The starting design was a 93-residue minibinder directed at a DUF2555 domain-containing protein from Synechococcus.

Target: MSEPVAISESILAAHTEDSVAALAQRLDADDYANPFDSLNDWHLMRALAIHRPDLVRPYVHLVDQEPFDEE

Starting design: PSAADAIYARLARRAGAGGGGLLALIKRLLKKFRRRTNKLVRLILAGDEEADEFELDLEDEVDEDDEDMQEFVAELRRRFRFYKAEYKALKRA

Predicted starting complex, target first:
């Protein structure tokens, strides 16, 4: 069931090195059956890069590889 | 199943029936979604009020007569708004 995932501070605080590594593996594999699930994982990593940068430093390239909006 | 699951199931069936251009279009829309989100986050973190009116702009990418793709774009727009609210709440914390 693909619904948007909350990225609240409490949800982000619950993440650990292990859960982030699993998230990174899913993003790197990029073999989602439903693209909306890939957007959920992507936004979670982006939010963690803002709120928990120390935790996601090895993986932030997975969300920084998208070029900025051309504006 | 959610509306998003139903929308994509219809598109996936069309793509499997030899709609390779359809799959490429979907990937392009997802890439633009991610690019627009990165810009949105930069605006929010900078405290730029332009973020409030910054929206996903996909109307030129999809045939207005393609109802399945129009529903897909509508769902992307809904998620963009959802994540915008989440990022704004996160910045305030």
């Amino acid at each position: 069931m693909s619904e948007p995932v909350a990225i609240s501070e409490s949800i982000l605080a619950a993440h650990t090195e292990d859960s982030v590594a699993a998230l990174a593996q899913r993003l790197d594999a990029d073999d989602y059956a439903n693209p909306f699930d890939s957007l959920n994982d992507w936004h979670l990593m982006r939010a963690l890069a803002i709120h928990r940068p120390d935790l996601v430093r090895p993986y932030v390239h997975l969300v920084d590889q998208e070029p900025f909006d051309e504006e | 199943p959610s509306a998003a699951d139903a929308i994509y199931a219809r598109l996936a069936r069309r793509a499997g029936a030899g709609g390779g251009g359809l799959l490429a279009l979907i990937k392009r829309l997802l890439k633009k979604f991610r690019r627009r989100t990165n810009k949105l986050v930069r605006l929010i973190l900078a405290g730029d009020e332009e973020a409030d009116e910054f929206e996903l702009d996909l109307e030129d990418e999809v045939d207005e007569d393609d109802e399945d793709m129009q529903e897909f774009v509508a769902e992307l727009r809904r998620r963009f708004r959802f994540y915008k609210a989440e990022y704004k709440a996160l910045k305030r914390a």

The binder's second and fourth helices lay against the target's helical surface around Trp42, His43, Arg46 and Ile50. The fourth also followed the target's N-terminal loop, while the first reached target Asn34, Pro35 and Phe36. Every structure and effect described here was computed, and none was measured. Each mutant was compared with the template, the best design up to that point.

## Y87W

Y87W scored level with the template. In the binder's fourth helix, tryptophan kept tyrosine's contacts with target Ile7, Arg46, Ala47 and Ile50 but gave up His43, including a hydrogen bond. Another large ring apparently served about as well.

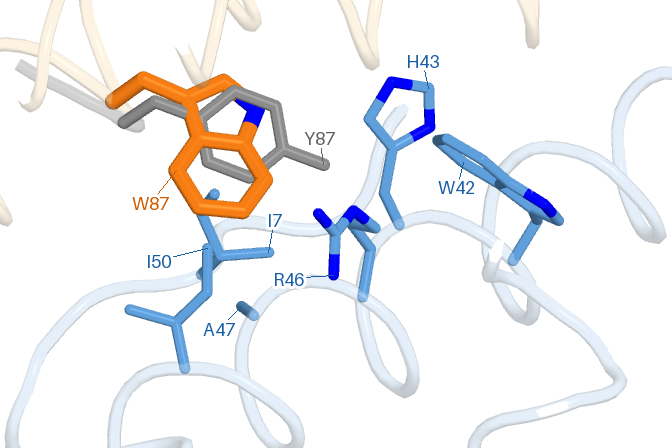
Y87W near target Ile7, His43, Arg46 and Ile50, with the old side chain gray, the new one orange and target residues blue. Throughout, dashed lines are the polar contacts of just the one model drawn; the discussion ignores those that don't recur across predictions.

## R34F

R34F was predicted to bind worse. Arg34, in the binder's second helix, had rested against target Trp42. Phenylalanine added target Leu39 and Pro67, plus a backbone hydrogen bond to Arg46. However, binder Thr37 and Asn38 lost touch with Trp42, suggesting that the ring disturbed its neighbors' fit.

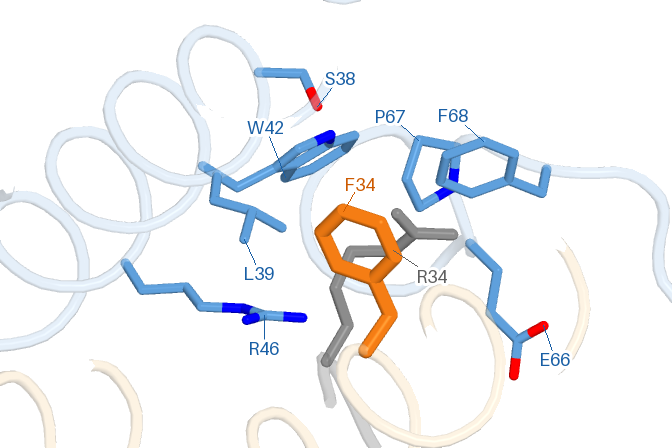
R34F among target Leu39, Trp42, Arg46 and Pro67.

## F54M

The score was essentially unmoved by F54M. Neither side chain at this binder loop position made lasting contact with the target.

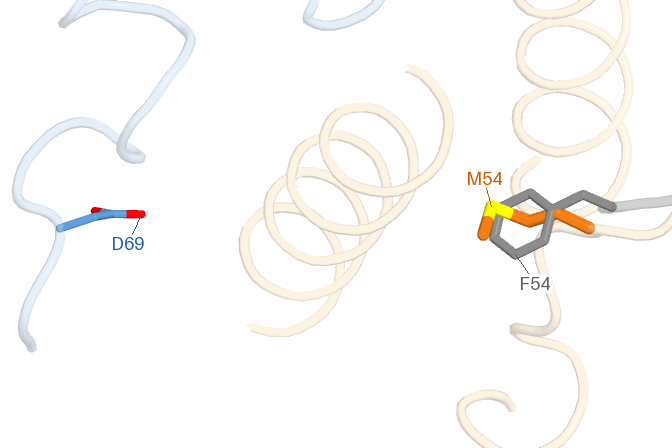
F54M shown with target Asp69.

## R79K

R79K was predicted to bind about as well as the template. Lysine, in the binder's fourth helix, still reached target Phe36 and the Ser2 backbone. It lacked arginine's contacts with target Glu3 and Pro4 and its hydrogen bond to Asn40, which therefore seemed dispensable.

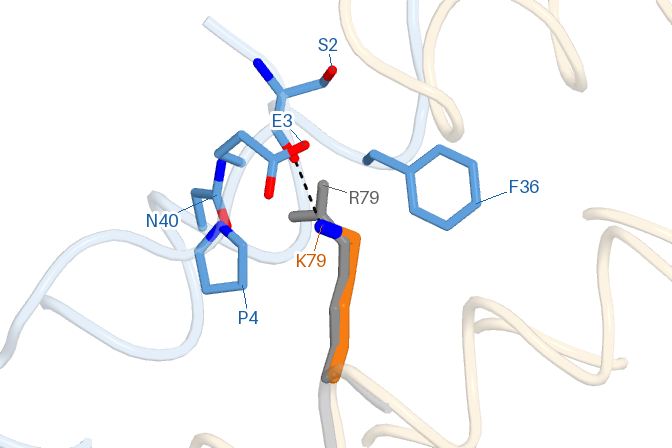
R79K with target Ser2, Glu3, Pro4, Phe36 and Asn40.

## E86V

E86V scored above the template and replaced it. Glutamate in the binder's fourth helix had touched target Ile7 and hydrogen-bonded to its backbone, whereas valine only grazed that residue. The contacts did not explain the gain, though removing a carboxylate beside a hydrophobic residue of an acidic target may have helped.

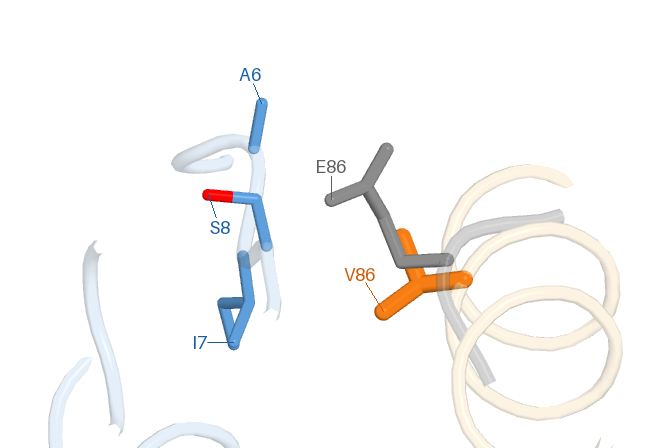
E86V beside target Ala6, Ile7 and Ser8.

## D5Y

With E86V now in place, D5Y made no appreciable difference to the score. Aspartate in the binder's first helix had hydrogen-bonded to target Ser2 and Asn34, which tyrosine merely brushed. These bonds near the edge of the interface seemed to contribute little.

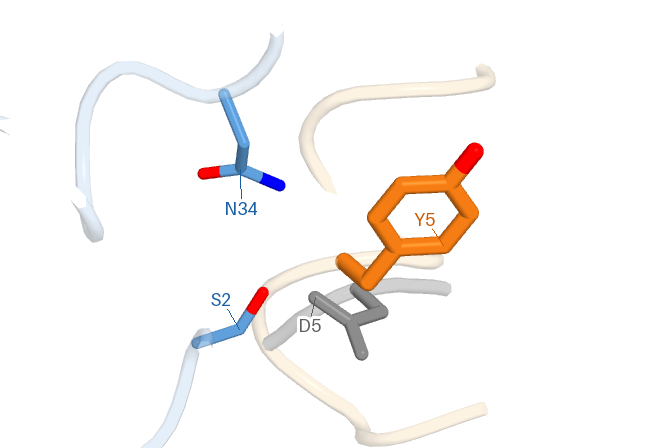
D5Y near target Ser2 and Asn34.

## Y87L

Y87L was predicted to destabilize the complex. Tyrosine had spanned target His43, Arg46, Ala47 and Ile50, while leucine scarcely reached Ile50 alone. Since tryptophan had been tolerated without the His43 hydrogen bond, the loss probably reflected the missing breadth of an aromatic ring.

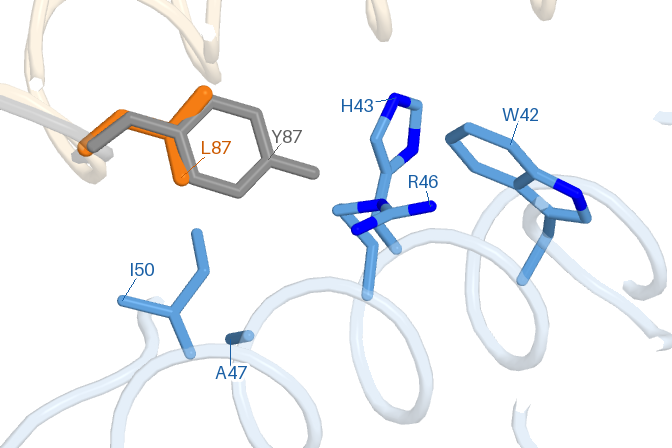
Y87L facing target His43, Arg46, Ala47 and Ile50.

## A93H

A93H was neither superior nor inferior by the score. The binder's last residue lay against target Glu9 in both forms, and the larger side chain found no additional partner.

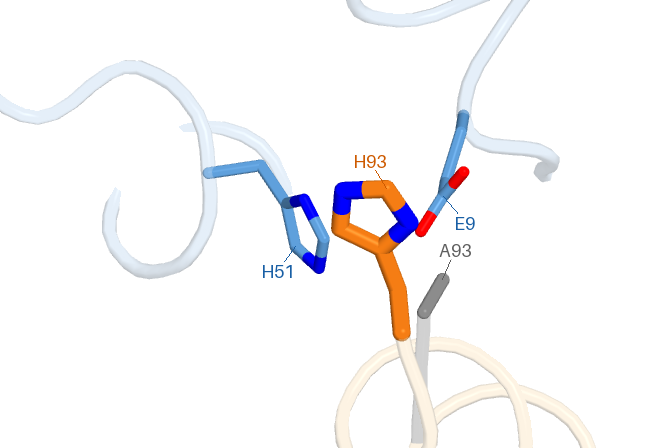
A93H near target Glu9 and His51.

## E75R

Predicted binding was much the same with E75R. The charge reversal in the binder's fourth helix removed a negative charge close to target Glu3 and preserved contact with Phe36. No salt bridge formed, and relieving the possible repulsion brought no evident benefit.

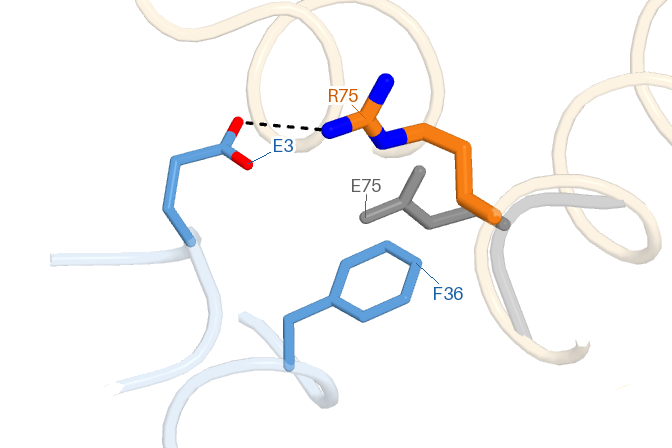
E75R with target Glu3 and Phe36.

## Y83T

Y83T was inferior by the score. Tyrosine in the binder's fourth helix had touched target Pro4 and His43 while hydrogen-bonding to Asn40 and the Val5 backbone. Threonine reached only His43, albeit with a new hydrogen bond, and was probably too short to bridge the target's loop and helix.

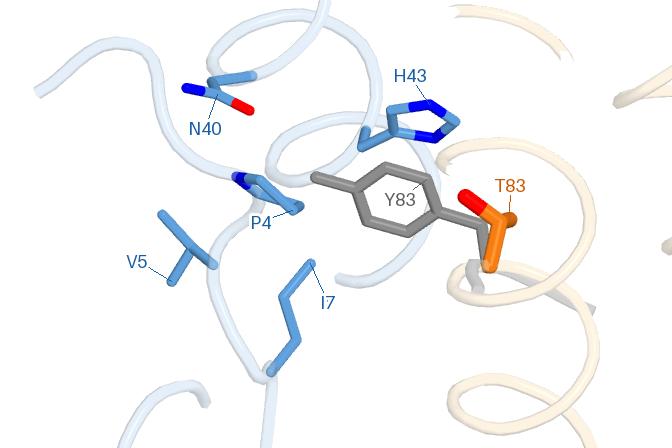
Y83T among target Pro4, Val5, Asn40 and His43.

## Y83F

Y83F scored on a par with the template. Phenylalanine lost both of tyrosine's hydrogen bonds but still lay against target Pro4 and His43. Read alongside the threonine mutant, this suggested that the ring mattered more than the hydroxyl.

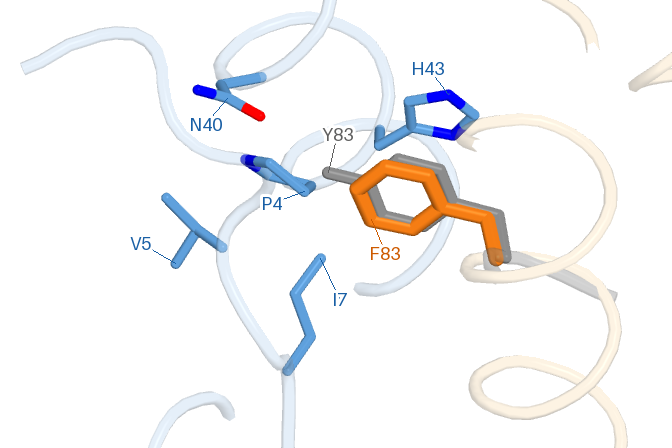
Y83F among target Pro4, Val5, Asn40 and His43.

## F82A

The F82A mutant scored below the template. Phenylalanine in the binder's fourth helix had covered target Pro4, Val5 and Ala6, none of which alanine held. Binder Tyr83 also lost its grip on Pro4 and Val5, so the ring likely helped to seat this nonpolar stretch of loop.

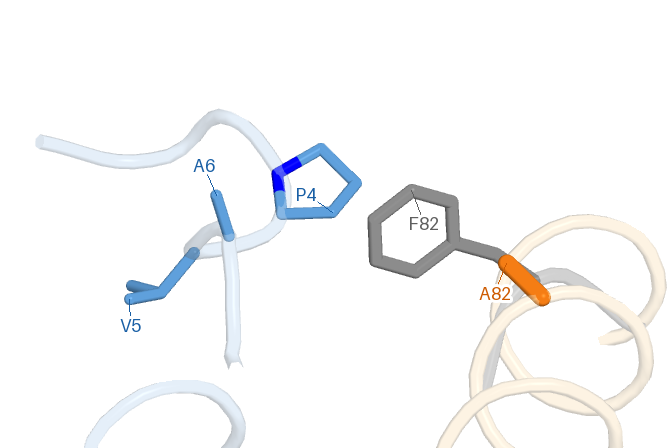
F82A opposite target Pro4, Val5 and Ala6.

## R34N

R34N was predicted to bind far worse. Asparagine still touched target Trp42 and gained hydrogen bonds to Arg46, but binder Phe33 lost target His43, and binder Thr37 lost both Trp42 and His43. As with phenylalanine here, new local contacts seemed to come at the expense of the second helix's fit, although the contacts did not explain the size of the drop.

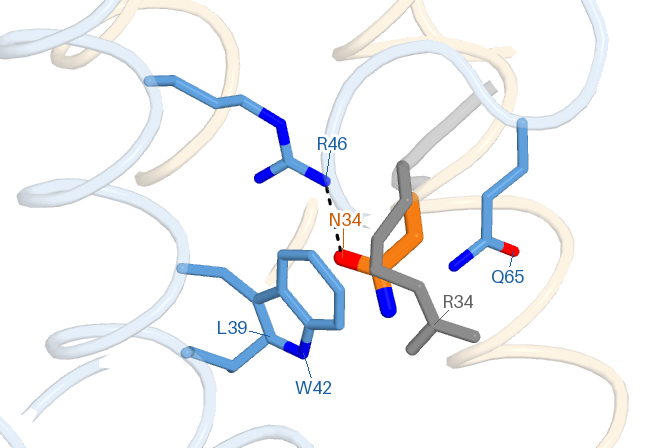
R34N with target Leu39, Trp42 and Arg46.

## R42Y

R42Y left the predicted stability of the complex about unchanged. Arg42, in the binder's second helix, had no persistent target partner in this template. Tyrosine met Phe68 in the target's C-terminal tail, a peripheral contact that apparently added little.

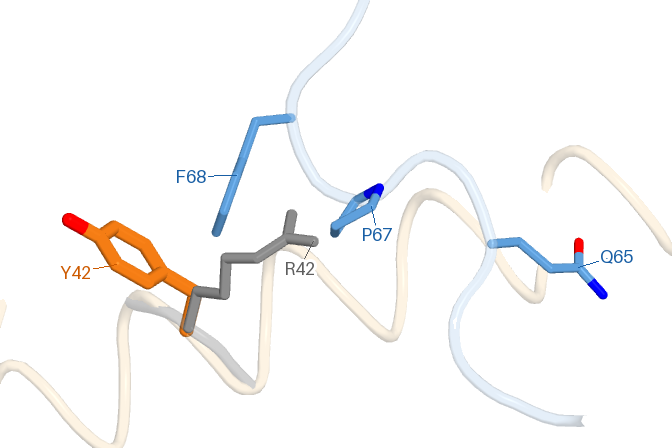
R42Y near target Gln65, Pro67 and Phe68.

## N38S

By the score, N38S was inferior to the template. Asparagine in the binder's second helix had lain against target Trp42 and hydrogen-bonded to Arg46 and the Val63 backbone. Serine made only glancing contact with them, presumably lacking the reach of an amide that can donate and accept hydrogen bonds on separate atoms.

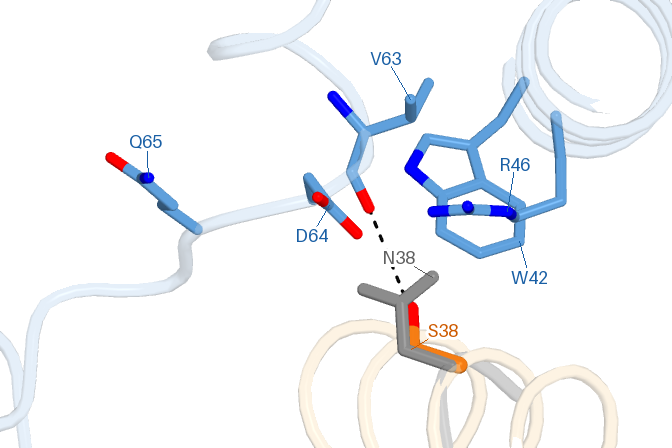
N38S among target Trp42, Arg46 and Val63.

## R79F

R79F was predicted to stabilize the complex, and it joined E86V in the template. Phenylalanine kept arginine's contacts with target Glu3, Pro4 and Phe36 while shedding the hydrogen bonds to Ser2 and Asn40. Binder Ser2 and Asp5 gained hydrogen bonds to the backbone of target Ser2. A flat, nonpolar ring plausibly suited the space beside the target's proline and phenylalanine better than a flexible, charged chain.

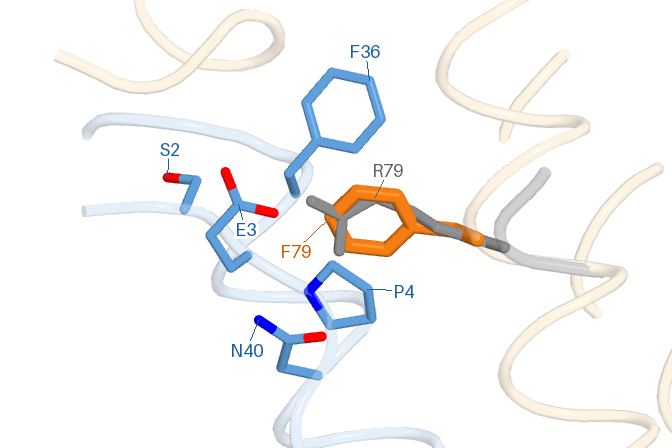
R79F with target Ser2, Glu3, Pro4, Phe36 and Asn40.

## F79I

F79I was predicted to bind worse than the new template. Isoleucine retained target Pro4 and Phe36 but missed Glu3, and binder Ser2 and Asp5 lost their hydrogen bonds to the backbone of target Ser2. Hydrophobicity alone seemed insufficient, pointing to the size and shape of the ring.

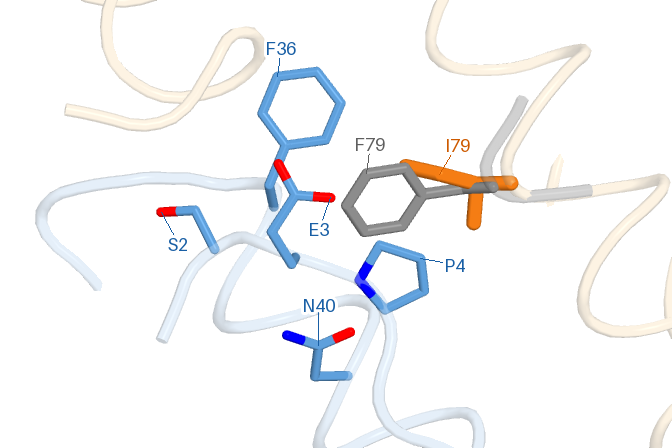
F79I with target Ser2, Glu3, Pro4 and Phe36.

## Y8W

Y8W roughly matched the template's score. Like tyrosine, tryptophan in the binder's first helix rested on target Asn34 and Pro35. Its added hydrogen bond to the backbone of target Ala33 gave no clear advantage.

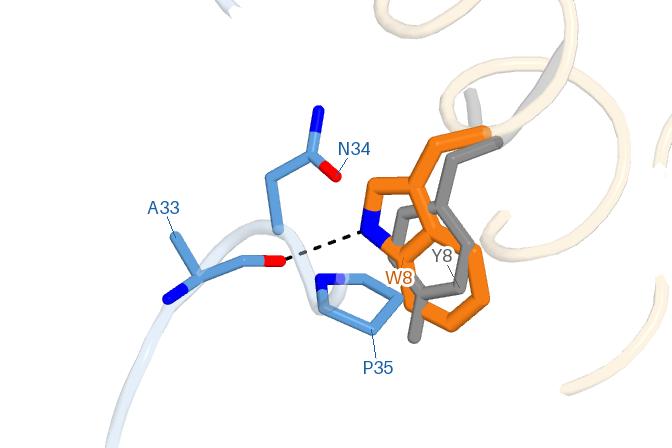
Y8W beside target Ala33, Asn34 and Pro35.

## What the predictions favored

The best design carried E86V+R79F. It scored far above the starting design, and its interface was predicted with confidence.

Final design: PSAADAIYARLARRAGAGGGGLLALIKRLLKKFRRRTNKLVRLILAGDEEADEFELDLEDEVDEDDEDMQEFVAELRRFFRFYKAVYKALKRA

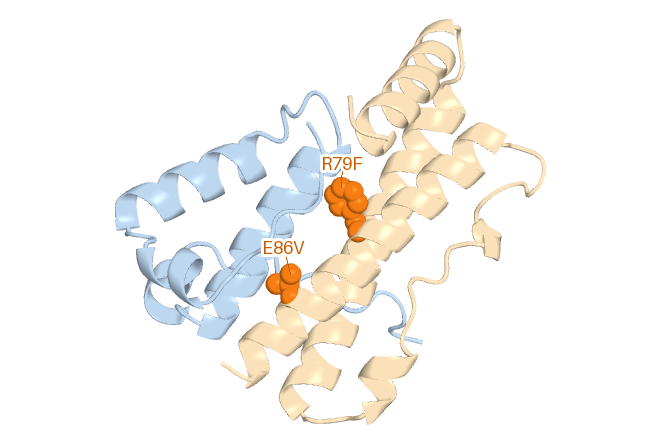
The whole final complex, with the target pale blue, the binder pale orange and the side chains that differ from the start as orange spheres.

The predictions favored a run of aromatic side chains along the binder's fourth helix: Phe79 against target Pro4 and Phe36, Phe82 over Pro4 to Ala6, tyrosine or phenylalanine at 83 between Pro4 and His43, and tyrosine or tryptophan at 87 against Arg46, Ala47 and Ile50. Smaller, nonaromatic replacements scored lower at each, whereas the tyrosine hydroxyls appeared optional. Valine was preferred to glutamate at binder position 86.

On the binder's second helix, the predictions favored keeping Arg34 beside target Trp42 and the amide of Asn38 between target Arg46 and Val63. Changes at binder positions 5, 8, 42, 54, 75 and 93 mattered little. The changes to avoid were those that removed the central rings, shortened Asn38 or gained local contacts at position 34 while unsettling its neighbors.